User: What is the target, and where is the site? My binder is a 90-residue minibinder.

Target sequence: MLNDILNAVTVRLNELFGENYTIYTDKAGQEFQKPCFFVRISETSERPTIGRRYFRRTGIAIQYFPIEKSSREENQVLDILMEGMESVALENGRQLSGTNRKSGAEEGILTFYVNYDQFIVKEKEEAPMEELEMKGGIV

Starting binder: QSGLEEFISILRDLIEQFKKLSKKSPKGKIAYKLAQKLLAKLKKIQANGESEEERQKELEKAKDEYFESLEAYDLQELFGDVLEEVKKEQ

In silico complex, binder last:
């Protein structure tokens, strides 16, 4: 679920920038082969909707690590991200739209932010969707 | 019956909000149309004289299709916000 979005983002980054840019998702302590992107989940929020369905917003942060810092190059990368991350494809072929796309600097590192919104269906068991709660509260 | 009636009640409140939004944006128009289509389907399911088990299966299928449509038209946030407003009134 969250990893499905991470995978979709990394696939999209590879489509946009090609094999010359390495994409890292979650390897603390490793040396970065530059130029590269580091992709992480910046936040996750959920709220119930109807029945077993939840609205989940997943925030993604994409950090850009160039070989040499250049404002011109950073602006070019941002332009590509702003347009290219407008939508990503999940493994099952579903498209998710990127919302609240924005950029900033975290400790001087160019960071691009985007949200992807989903409806999540949760399984019953410990996610108490069976019996009376389902019939009484939601349909 | 009671769960289906509660869902229809919520959906009618949603439709009223989407009707207002339909005058302001293309996404509002689509949300309005999708909700109206769902309401018509739910009323048909409600009128069906089959077993309660059969009505529940049809209800779940209708909900799945509706939420899939909301995602296809990028309406997740709009729906979530409007639903939250509707729930506050209850």

Expert: The target is a phage tail terminator family protein from Eubacteriales. Its site lies mostly on strands, where Ile50 and Phe119 sit among polar residues and several arginines, including Arg47, Arg53, Arg57 and Arg94. All structures and binding effects described here are predictions, not measurements.

User: In the first round, does G3A make a stronger or weaker binder than the start?

Expert: Neither; it is predicted to bind about equally. The binder's Gly3, in helix 1, only grazes target Lys135, and alanine makes no lasting contact. The start remains the current lead.

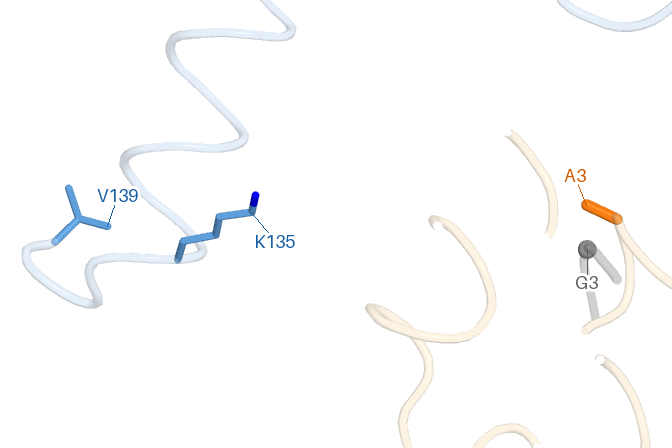
G3A with target Lys135 and Val139, showing the old side chain in gray, the new in orange and target residues in blue. These views use one predicted model apiece and draw its polar contacts as dashes; a bond that most other predictions lack is treated as absent in the text.

User: Does E84Y improve or spoil binding?

Expert: It spoils predicted binding. The binder's Glu84, in helix 4, forms a salt bridge with target Arg47, whereas the tyrosine variant has no reliable pose. Lost charge or added bulk could be responsible.

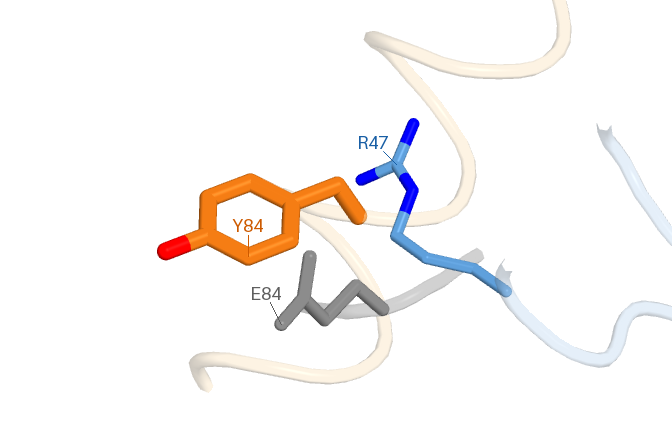
E84Y with target Arg47.

User: What does K87S do to affinity?

Expert: It raises predicted affinity and becomes the current lead. In binder helix 4, Lys87 hydrogen-bonds to the backbone of target Thr49, while Ser87 rests against target Arg47. The pose shifts: binder Lys63, Phe67 and Glu77 gain contact with target Ile50, Thr49 and Thr99 respectively, while binder Glu71 and Gln76 lose hydrogen bonds to the target backbone. Removing a long, positive side chain near an arginine may allow a better fit.

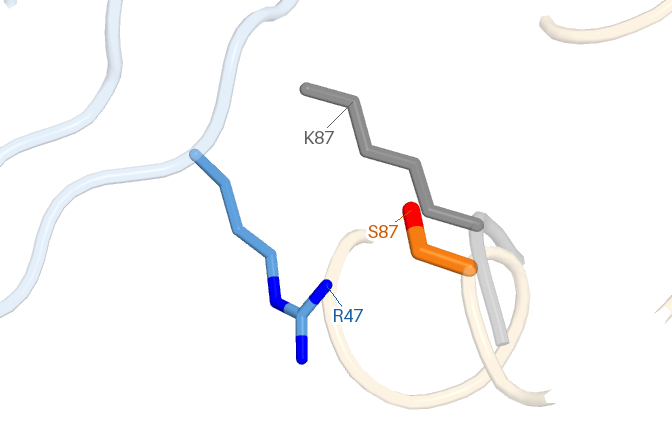
K87S with target Arg47, the old binder overlaid on the new pose.

User: Is S87R stronger or weaker than the current lead?

Expert: Weaker, by prediction. Arginine trades serine's contact with target Arg47 for the Thr49 backbone hydrogen bond that lysine had. Some contacts return, but binder Leu83 leaves target Arg47. Both long, positive residues trail serine, suggesting that small and neutral suits this spot, so Ser87 stays.

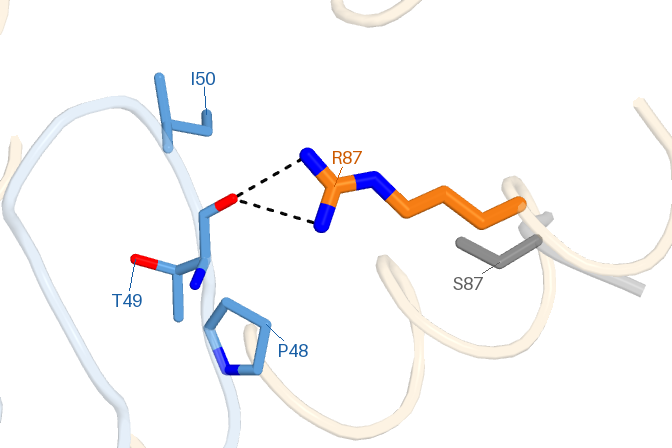
S87R with target Pro48, Thr49 and Ile50, the old binder overlaid on the new pose.

User: Does D74N help or hurt?

Expert: It hurts predicted binding badly. The binder's Asp74, in the loop between helices 3 and 4, hydrogen-bonds to target Ser97, and so does asparagine. The contacts don't explain the drop, though negative charge may matter on this arginine-rich surface.

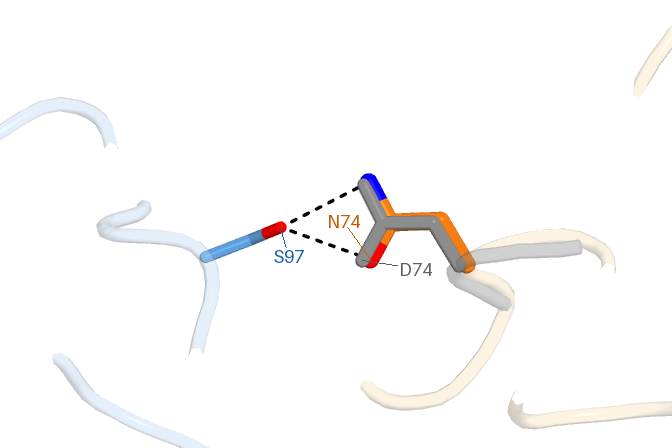
D74N with target Ser97.

User: How does E84D affect affinity?

Expert: It lowers predicted affinity sharply. In the current lead, binder Glu84 lies against target Arg47, and the shorter aspartate forms a salt bridge with it. That apparent gain doesn't account for the result. Glutamate's combination of reach and charge may fit best, and it also favors helices more than aspartate does.

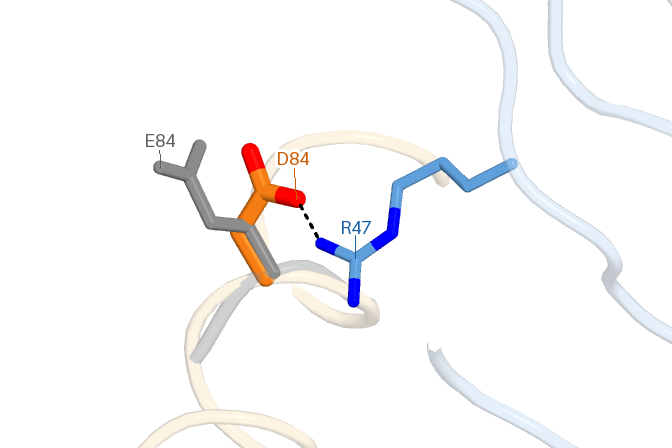
E84D with target Arg47, the old binder overlaid on the new pose.

User: Is the K63L variant a stronger binder or a weaker one?

Expert: A much stronger one in the predictions, and it becomes the current lead, keeping Ser87. In binder helix 3, Lys63 touches target Ile50, while Leu63 nestles against both Ile50 and Arg53. Binder Phe67 gives up its own Ile50 contact. Leucine probably offers a better hydrophobic partner for the isoleucine and the arginine's carbon chain, without bringing positive charge near that arginine.

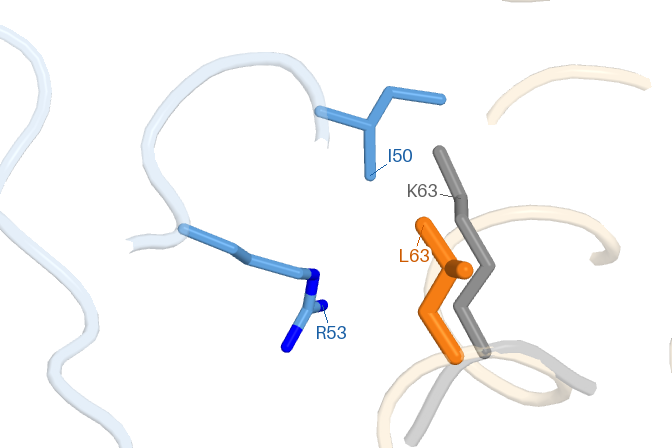
K63L with target Ile50 and Arg53.

User: Does F7L improve or spoil binding?

Expert: It is predicted to spoil it. From binder helix 1, Phe7 covers target Thr49 and Ile50, but leucine reaches only Ile50. Binder Glu84 also loses touch with target Arg47. The larger ring seems to fill this space better.

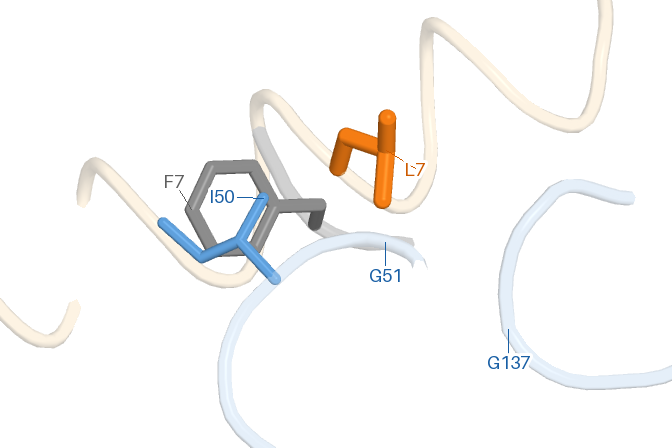
F7L with target Ile50, Gly51 and Gly137, the old binder overlaid on the new pose.

User: What does E77H do to affinity?

Expert: It lowers the computed affinity. The binder's Glu77, in helix 4, leans on target Thr99. Histidine keeps that contact and adds hydrogen bonds to target Arg57 and Asp117. These don't explain the decline, though losing negative charge near Arg57 might contribute.

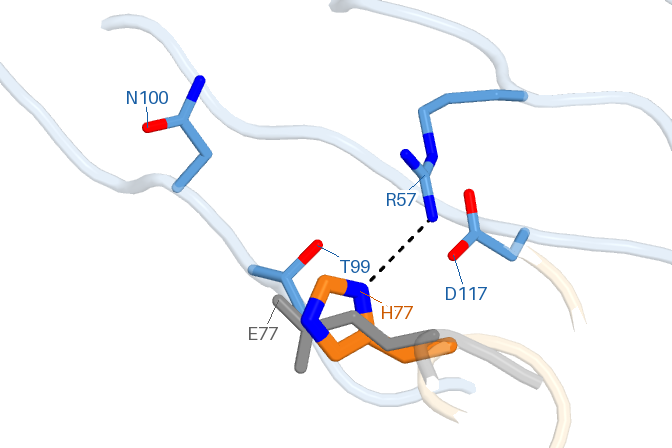
E77H with target Arg57, Thr99, Asn100 and Asp117.

User: Does D74Q bind more strongly or more weakly?

Expert: More weakly, as modelled. Binder Asp74's hydrogen bond to target Ser97 disappears, and the longer glutamine finds no steady partner. Both neutral amides trail aspartate, which fits a role for charge. It is unclear why asparagine suffers more despite keeping the bond.

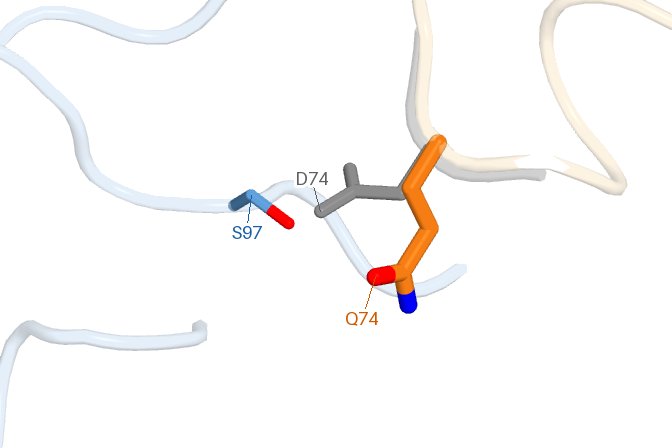
D74Q with target Ser97.

User: Does G3E help or hurt?

Expert: It seems to do neither in the predictions. Binder Gly3 now just brushes target Ile50, and glutamate makes no consistent contact. As with alanine, the position appears peripheral, and the current lead keeps glycine.

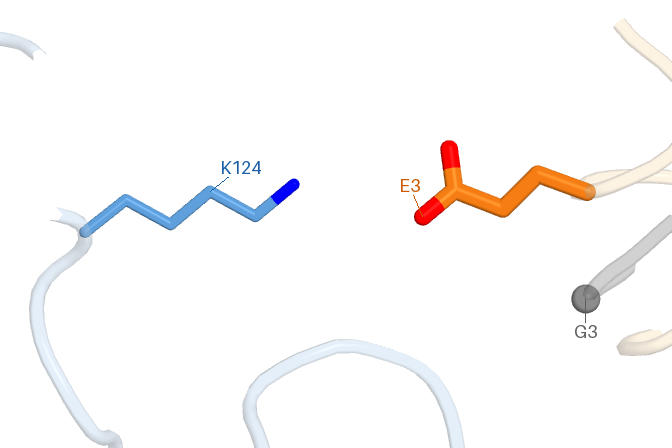
G3E with target Lys124.

User: How does E77D affect affinity?

Expert: Predicted affinity falls. Like the binder's glutamate, aspartate touches target Thr99, and it adds a hydrogen bond through its backbone to target Arg57. Since the charge is preserved, side-chain length or helix preference probably matters too.

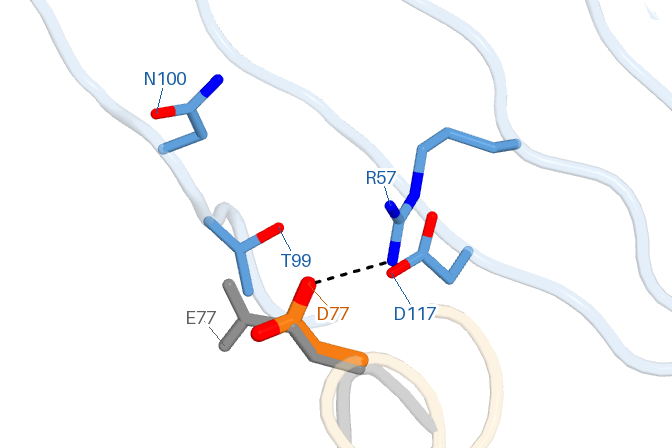
E77D with target Arg57, Thr99, Asn100 and Asp117.

User: Is F67W stronger or weaker?

Expert: Far weaker, by prediction. The binder's Phe67, in helix 3, sits against target Thr49, Arg53 and Phe119. With tryptophan, the binder adopts a different pose and the ring meets target Pro48 instead. The double ring is probably too bulky for the original space.

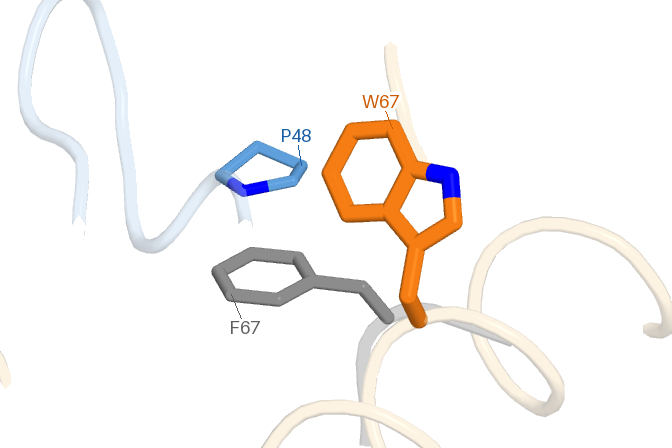
F67W with target Pro48, the old binder overlaid on the new pose.

User: Does L70H improve or spoil binding?

Expert: It severely spoils predicted binding. Leu70, in binder helix 3, presses against target Phe119, while the histidine variant yields no trustworthy pose. A polar ring is likely a poor substitute in this hydrophobic contact.

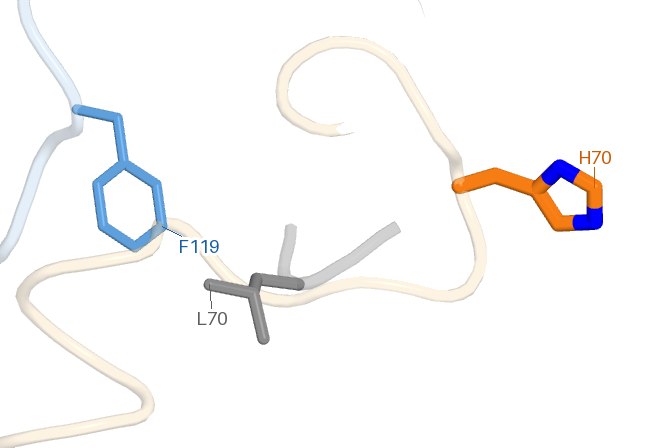
L70H with target Phe119, the variant overlaid on the earlier design's pose.

User: What does Q76N do to affinity?

Expert: It reduces the expected affinity. Gln76, in binder helix 4, lies against target Asp117 and Phe119. Asparagine still touches Phe119 and hydrogen-bonds to the Asp117 backbone, but binder Glu71 loses its Phe119 contact. The longer amide may support better packing around that ring.

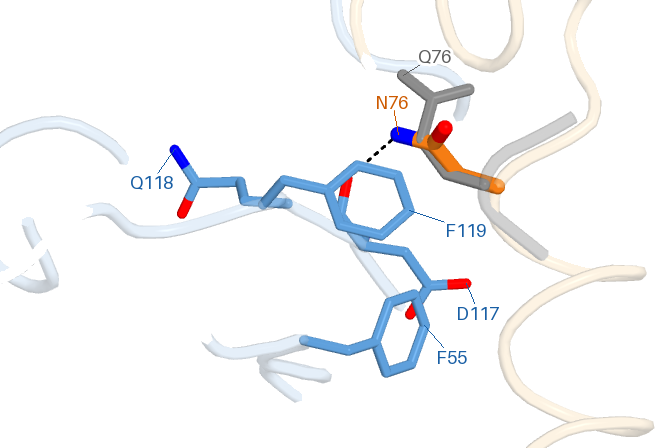
Q76N with target Phe55, Asp117, Gln118 and Phe119.

User: Does E77L make a stronger or weaker binder?

Expert: A much weaker one, as computed. Leucine touches target Thr99 just as binder Glu77 does, so the contacts offer no explanation. A hydrophobic side chain may be poorly suited beside target Arg57 and Asp117. Glutamate outperforms all three replacements and stays.

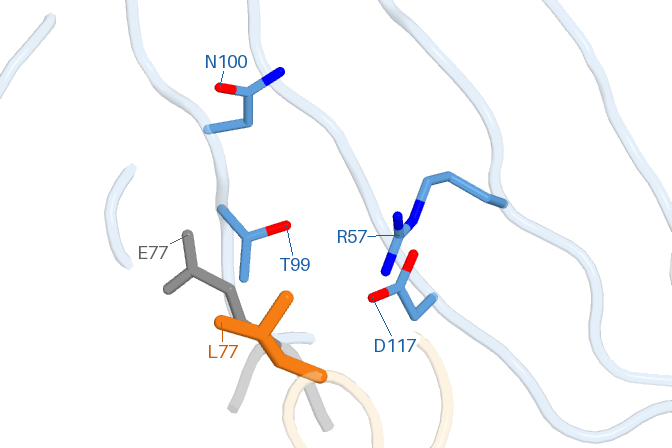
E77L with target Arg57, Thr99, Asn100 and Asp117.

User: Which design is best overall?

Expert: The one carrying K87S and K63L. It is predicted to bind far better than the start, with a confidently modelled interface.

Final binder: QSGLEEFISILRDLIEQFKKLSKKSPKGKIAYKLAQKLLAKLKKIQANGESEEERQKELEKALDEYFESLEAYDLQELFGDVLEEVSKEQ

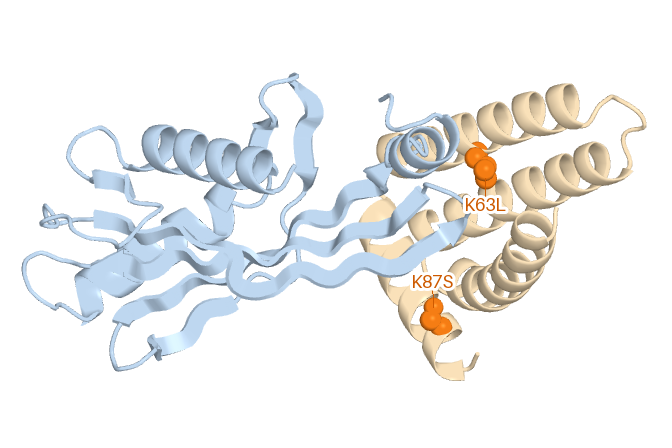
The final complex, with the target in pale blue, the binder in pale orange and side chains that differ from the start as orange spheres.

User: What does this target want from a binder?

Expert: The predictions favor a well-fitted hydrophobic center. Binder Phe7, Leu63, Phe67, Leu70 and Phe79 together cover target Thr49, Ile50, Arg53 and Phe119. Leucine suits positions 63 and 70, and phenylalanine suits 7 and 67, while Phe79 is untested.

Around that center, they favor acidic and polar binder residues of particular lengths: Asp74 at target Ser97, Gln76 at target Asp117 and Phe119, Glu77 at target Thr99, and Glu84 with a small Ser87 at target Arg47. Binder Glu60, Asp64, Glu71 and Asp81 form salt bridges with target arginines, though no round tests them. Binder position 3 tolerates both replacements tried.

In the binder, the predictions argue against positive charge at 63 or 87, a smaller residue at 7, a larger ring at 67, a polar ring at 70, neutral replacements at 74, 77 or 84, and shortening 76, 77 or 84. An extra hydrogen bond or salt bridge is not enough to justify a change, since several variants gain one and are still predicted to bind more weakly.